Client: Which surface does the minibinder cover on this bacterial glutamyl-tRNA amidotransferase?

The target sequence is MSIKDRLKEDLKSAMRGAQSDPQQKIRLSTIRLLNADIKNVEIMKKAELTDEEVIAVIQRQIKSRKDSIEQYGKGGRRDLVEKEEKEAAVLLDYLPEQLSDEELKTLVEEAIRETGATSPKDMGKVMGALMPRVKGKAEGGRVSKMASELLKG

The starting binder is SDDDGGLSVAEARRIEAAVERAIRRGEPIPPEVEEIFAANPSAYGSRLFRAYLAFQEQLRAGRSLSDAQVEIFRRYVQRAKDKAGIRERLAAD

The two are predicted to dock like this:
Amino acid sequence: MSIKDRLKEDLKSAMRGAQSDPQQKIRLSTIRLLNADIKNVEIMKKAELTDEEVIAVIQRQIKSRKDSIEQYGKGGRRDLVEKEEKEAAVLLDYLPEQLSDEELKTLVEEAIRETGATSPKDMGKVMGALMPRVKGKAEGGRVSKMASELLKG
Amino acid sequence: SDDDGGLSVAEARRIEAAVERAIRRGEPIPPEVEEIFAANPSAYGSRLFRAYLAFQEQLRAGRSLSDAQVEIFRRYVQRAKDKAGIRERLAAD
Repeated sequence: MSIKDRLKEDLKSAMRGAQSDPQQKIRLSTIRLLNADIKNVEIMKKAELTDEEVIAVIQRQIKSRKDSIEQYGKGGRRDLVEKEEKEAAVLLDYLPEQLSDEELKTLVEEAIRETGATSPKDMGKVMGALMPRVKGKAEGGRVSKMASELLKG
Repeated sequence: SDDDGGLSVAEARRIEAAVERAIRRGEPIPPEVEEIFAANPSAYGSRLFRAYLAFQEQLRAGRSLSDAQVEIFRRYVQRAKDKAGIRERLAAD
């Protein structure tokens, strides 16, 4: 079953439960937003997204919500923080198991060794070797940040 | 990255008003919206800008937007207004 097929099924389920269950209401709202974002990307691509591309959309939405959580927290908006946290949790259920920081670090160190990289100017080489191995399992900004930090040290 | 691309509250409200009017009339979004994004280059990577592009493609083709599409736009605009409001409040302090 594709992720898009699972989203269609879960949308129907959430619609049935949303009147009586606050968690299903949050789930419904989150799935609707995700489906609309997927559709916007498909419109510009002029083709349906693959599961890999859907995963990338989900990862970007989670990243965006984490950034919002930080900013809303600085602004004292705990109501918005809590909403973003709940929505991010819904989205996480659709992702394959994500790499831990330790697992990602190991892969980044291997990529650094394999490419012979010694400094941040070698970032392109490291990312080129690394991205096929972490695709779908770690958000791209998280990967590049860790690679950058390890290349500096 | 940032959902709002660093827009001001005023800019986010102008985008909101122009897009809502275009949706209601079934017309392409006016060039004012693109001018606002051009004045804020970091916004080109935002989900708000991506929604704008998809909407404009459909509206120029004479197609309507789904309720879900309108909902996502309103959510991204609201996030932009909230973030801009926080930035402006903190900068005033």

Consultant: It covers a mostly helical face, where the target's hydrophobic Leu33, Ile43 and Met44 lie among charged residues such as Asp37, Arg60 and Glu84. Binder helices 4 and 5 make most of the contacts. However reasonable they seem, these structures and binding effects are computed, not measured.

Client: What does Q69F+K83N do to the binder?

Consultant: In helix 5, Gln69 hydrogen-bonds to target Asn40, while Lys83 bonds to target Ser68 and rests against Gln71. Predicted affinity decreases sharply, and no reliable binding pose emerges. Phenylalanine cannot keep its predecessor's bond and asparagine may be too short, so either could be responsible.

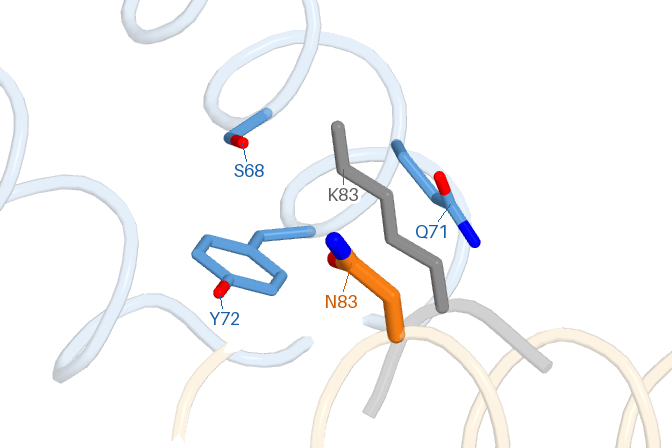
K83N is shown near target Ser68, Gln71 and Tyr72, with the old side chain gray, the new one orange and target residues blue. Here and below, any dashes link polar atoms that lie close in one sampled model; a bond that most other predictions lack is treated as absent in the text.

Client: And D82M+K83N?

Consultant: Binder Asp82, next to Lys83, touches target Leu80. This pair is predicted to be strongly deleterious, leaving the binder's placement uncertain. Suspicion falls on the shared K83N, although no variant isolates it.

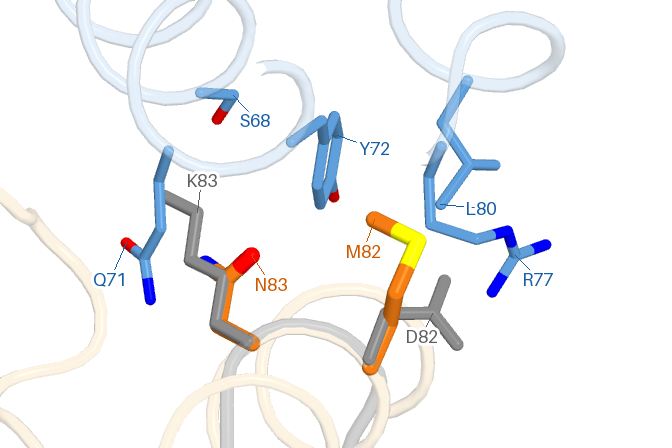
D82M+K83N is overlaid on the earlier pose near target Ser68, Gln71 and Leu80.

Client: How about E57W+I72M?

Consultant: Glu57, in binder helix 4, touches target Ile43 and forms a salt bridge with Lys46. Ile72, in helix 5, lies against target Leu33 and Ala36. The variant is predicted to be neutral, so the start remains the current lead. Methionine also reaches target Asp37 and Asn40, whereas tryptophan finds no lasting partner and binder Ala54 loses target Ile43. Gains and losses may cancel.

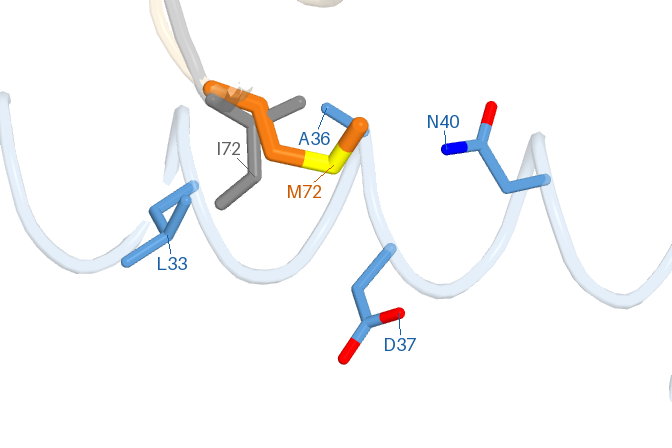
I72M is shown with target Leu33, Ala36, Asp37 and Asn40.

Client: What happens with R47K+K83R?

Consultant: Arg47, in binder helix 4, pairs with target Asp37, bonds to the backbone of Arg60 and lies against Arg60 and Gln61. Binder Lys83 holds target Ser68. Predicted affinity decreases greatly, with no dependable pose. Both charges survive, so side-chain shape probably matters at one or both sites.

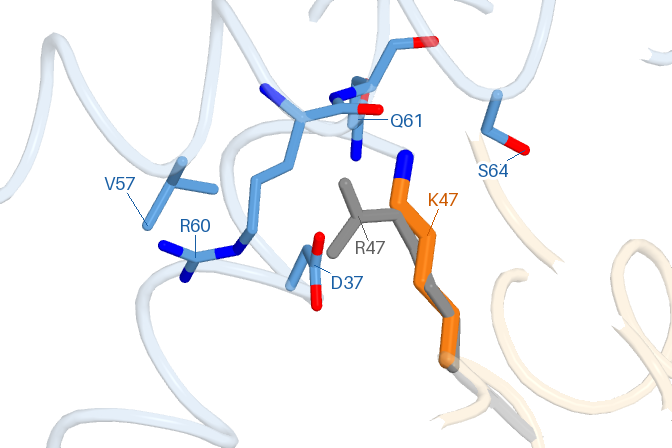
R47K is overlaid on the earlier pose near target Asp37, Arg60 and Gln61.

Client: What about A51K+A54I, in helix 4?

Consultant: Ala51 only grazes target Asn40, while Ala54 nestles against target Asn40, Ile43 and Met44. The combination is predicted to be highly deleterious. The binder finds no clear placement, perhaps because larger side chains crowd this close approach.

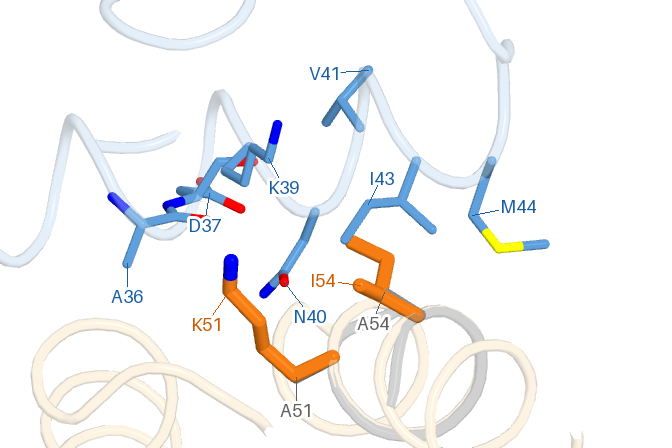
A51K+A54I is overlaid on the earlier pose near target Asn40, Ile43 and Met44.

Client: And Y76F+D82A, in helix 5?

Consultant: Tyr76 hydrogen-bonds to target Asp37, and Asp82 meets target Leu80. There is a large decrease in predicted affinity, and the pose is unresolved. Losing the hydroxyl, trimming the aspartate, or both could explain it.

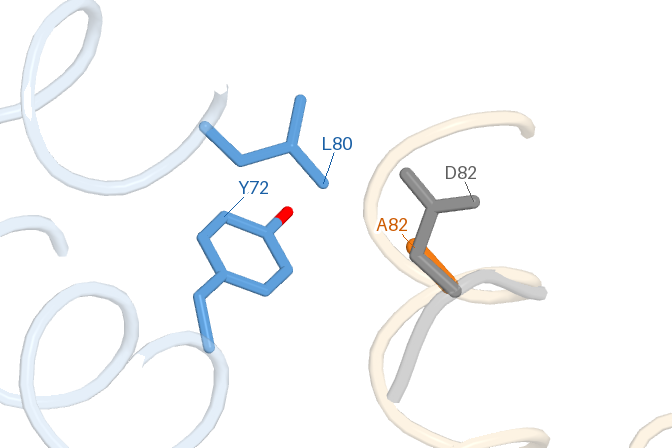
D82A is shown beside target Tyr72 and Leu80.

Client: How does R47L+A68E fare?

Consultant: Binder Arg47 bridges to target Asp37 but also sits near the target's positive Arg60. Ala68, in binder helix 5, brushes target Arg32 and Ala36. Predicted affinity increases greatly, making this the current lead. Leu47 fits against target Gln61 and Ser64, while Glu68 only skims target Arg32. Binder Glu57 also gains target Met44. Relief of charge repulsion plausibly outweighs the lost salt bridge, though the replacements cannot be credited separately.

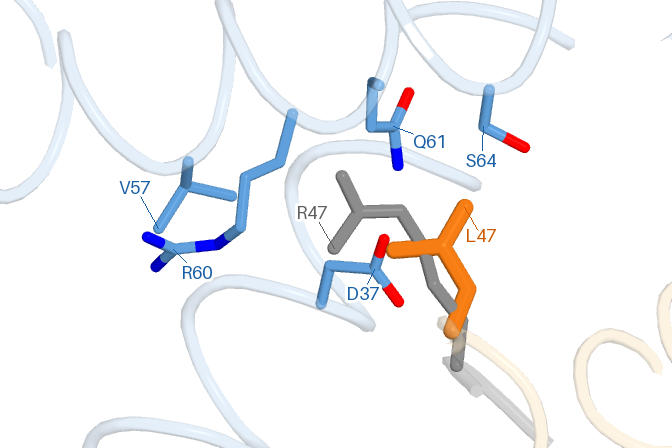
R47L is shown among target Asp37, Arg60, Gln61 and Ser64.

Client: On that background, what does D2N+R79S+R87Y do?

Consultant: Binder Asp2, in a loop near target Asp67, hydrogen-bonds to target Gln71. In helix 5, Arg87 bonds to the same glutamine, and Arg79 to target Ser64 and Ser68. The trio is predicted to be strongly deleterious. No trustworthy pose remains, possibly because several polar links are disturbed together.

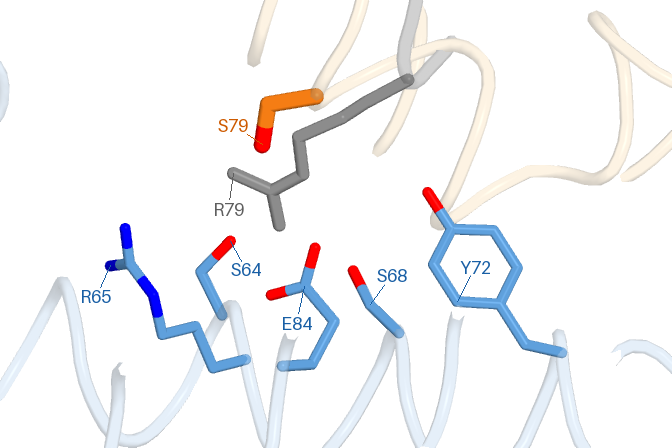
R79S is overlaid on the earlier pose near target Ser64, Ser68 and Glu84.

Client: And A54M+R89T?

Consultant: Ala54 sits against target Asn40 and Ile43, and Arg89, in helix 5, bonds to the backbone of target Gly75. Predicted affinity decreases steeply. Met54 keeps only Asn40, Thr89 has no stable contact, and binder Leu53 and Glu57 lose their packing on the target's Ile43 and Met44 patch. Methionine may be wedging helix 4 away.

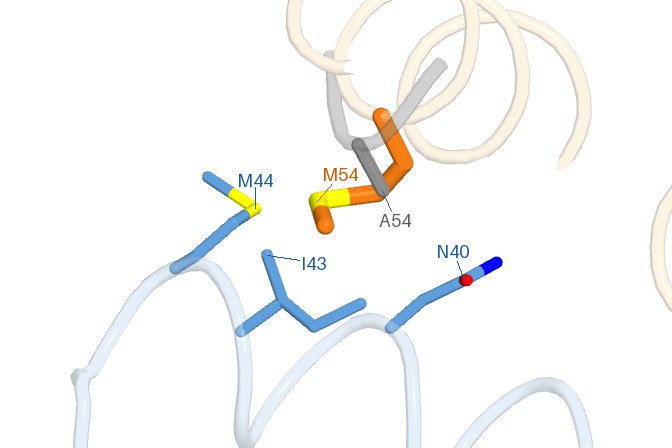
A54M is shown with target Asn40, Ile43 and Met44.

Client: What about A54I+I72A?

Consultant: This replaces the same alanine, along with binder Ile72, which covers target Leu33 and Ala36. It is predicted to be severely deleterious, with no settled pose. Crowding at position 54 is again plausible, though reduced packing at 72 could contribute.

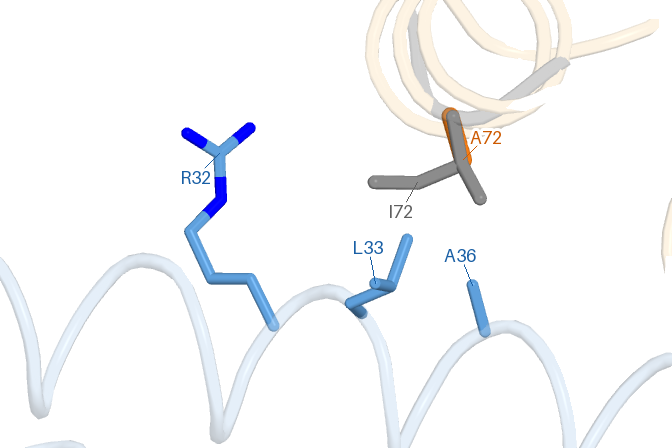
I72A is overlaid on the earlier pose near target Arg32, Leu33 and Ala36.

Client: How does L47P+L90K compare?

Consultant: Leu47 contacts target Gln61 and Ser64, and Leu90, in helix 5, contacts target Lys74. Predicted affinity decreases sharply, and the placement becomes unreliable. Proline may distort helix 4, while the new lysine would face a like charge.

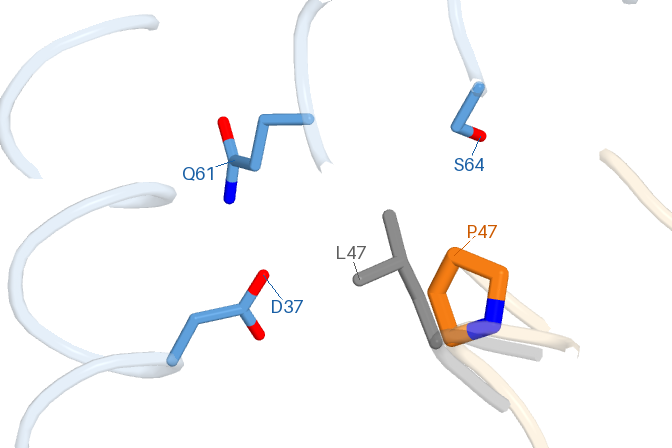
L47P is overlaid on the earlier pose near target Asp37, Gln61 and Ser64.

Client: And S1Y+R50Q?

Consultant: Ser1, in the binder's opening loop, lightly touches target Asp67, Glu70 and Gln71. Arg50, in helix 4, lies against target Arg60. The pair is predicted to be beneficial and becomes the current lead. Gln50 hydrogen-bonds to Arg60, as do the backbones of binder Gly45 and Ser46, and binder Leu47 now leans on it. Tyr1 merely grazes target Asp67, so exchanging repulsion for a hydrogen bond is the likelier, though unisolated, explanation.

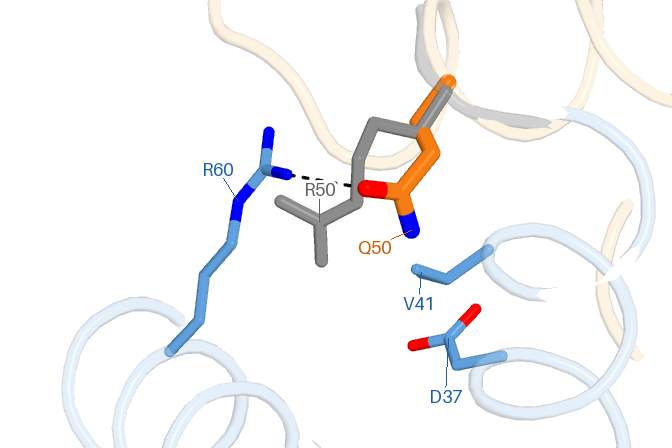
R50Q is shown with target Asp37, Val41 and Arg60.

Client: What follows from A54T+E57R?

Consultant: Ala54 meets target Asn40 and Ile43, while Glu57 lies over target Ile43 and Met44 and pairs with Lys46. A large decrease in predicted affinity follows. Thr54 keeps alanine's partners. Arg57 bonds to the Ile43 backbone and still touches Met44, but brings positive charge beside Lys46. Binder Leu53 and Gln58 lose their packing too. The charge reversal, threonine's bulk or both may be the cause.

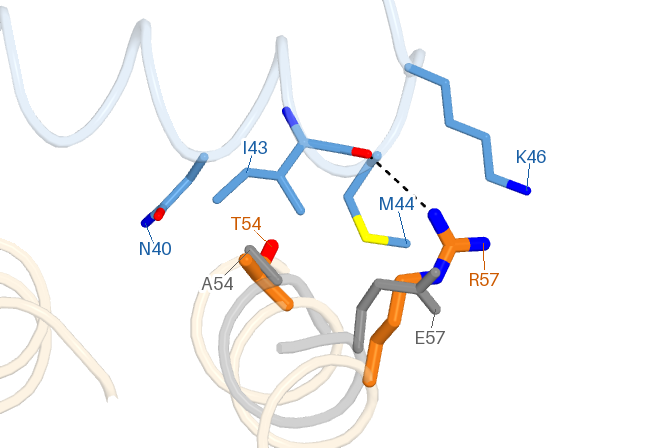
A54T+E57R is shown with target Asn40, Ile43, Met44 and Lys46.

Client: What about L47F+R75P+I86N?

Consultant: Leu47 rests on target Arg60. In helix 5, Arg75 touches target Leu33 and pairs with Glu87, while Ile86 covers target Tyr72 and Gly75. This variant is predicted to be highly deleterious and yields no convincing pose. Proline within a helix is a natural suspect, but the other replacements could also spoil the fit.

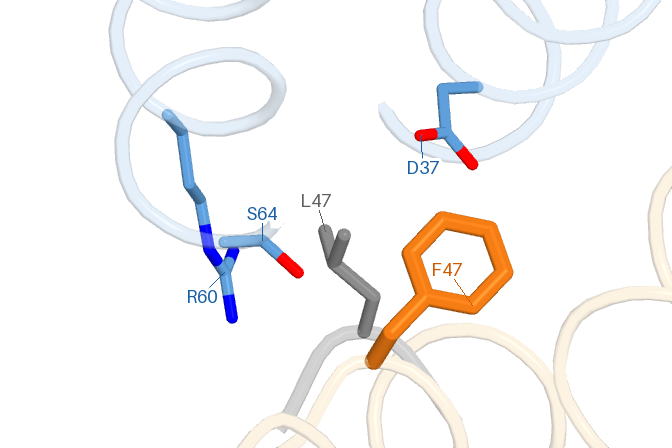
L47F is overlaid on the earlier pose near target Asp37, Arg60 and Ser64.

Client: And F49Y+Q50R+I72A?

Consultant: Phe49, in helix 4, has no persistent target contact. Gln50 bonds to target Arg60, and Ile72 touches target Leu33, Ala36 and Asp37. Predicted affinity increases, and this becomes the current lead. Tyr49 remains unengaged, but the restored Arg50 now pairs with target Asp37 and lies against Val41. Ala72 makes only faint contact, binder Glu68 and Asp3 gain salt bridges to target Arg32 and Arg60 respectively, and binder Tyr76 releases Asp37. Arginine may suit position 50 once Arg47 no longer claims that aspartate, though its contribution is not isolated. Alanine's acceptance here also points toward A54I as the problem in A54I+I72A.

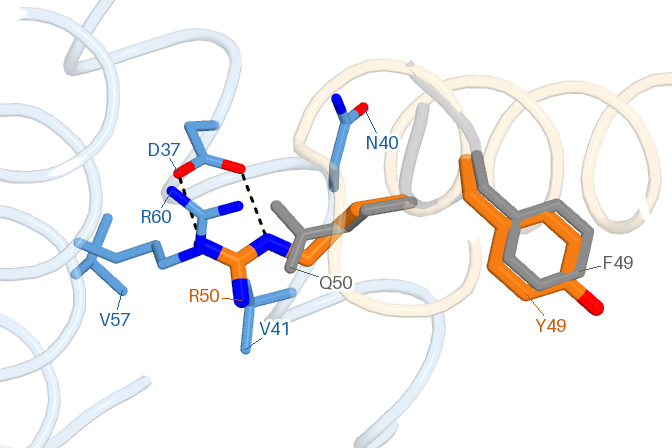
F49Y+Q50R is shown with target Asp37, Val41 and Arg60.

Client: What does R50M+R79S do?

Consultant: Arg50 holds target Asp37 and Val41, while Arg79 bonds to target Ser64 and pairs with Glu84. Predicted affinity decreases greatly, with no well-defined pose, probably because neither replacement can form a salt bridge.

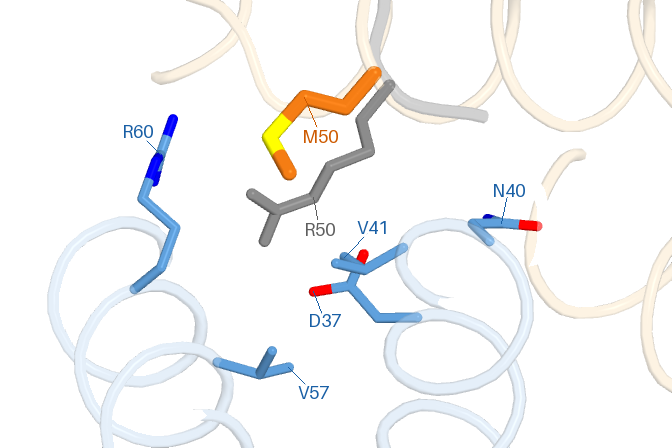
R50M is overlaid on the earlier pose near target Asp37, Val41 and Arg60.

Client: Which design ranks highest overall?

Consultant: It carries S1Y+R47L+F49Y+A68E+I72A, with a confidently modelled interface and predicted affinity far above the start.

Its sequence is YDDDGGLSVAEARRIEAAVERAIRRGEPIPPEVEEIFAANPSAYGSLLYRAYLAFQEQLRAGRSLSDEQVEAFRRYVQRAKDKAGIRERLAAD

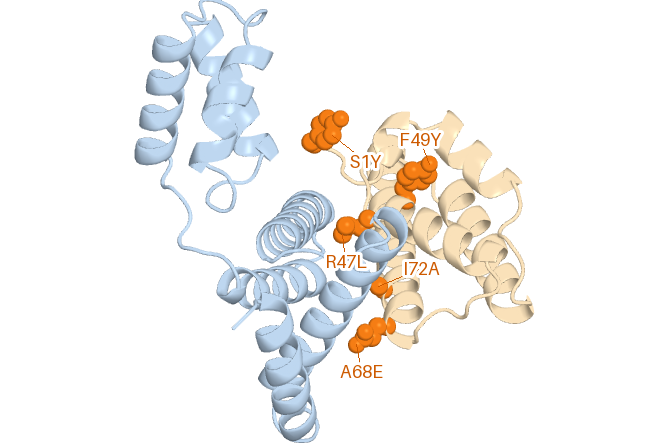
The whole final complex shows the target in pale blue and the binder in pale orange, with side chains that differ from the start as orange spheres.

Client: What does this target want from a binder?

Consultant: In helix 4, the predictions favor leucine at 47 beside target Arg60, arginine at 50 when it can reach target Asp37, a small alanine at 54 against target Asn40 and Ile43, and glutamate at 57 facing target Lys46.

In helix 5, they favor Glu68 near target Arg32, Gln69 bonding to target Asn40, and long positive side chains at 75, 79 and 83 for target Glu87, Glu84 and Asp67. Position 72 appears tolerant of different sizes.

They argue against bulk at 54, proline in either helix, like charges facing each other, and stripping out polar links. Because every variant combines replacements, each single-position preference remains an inference.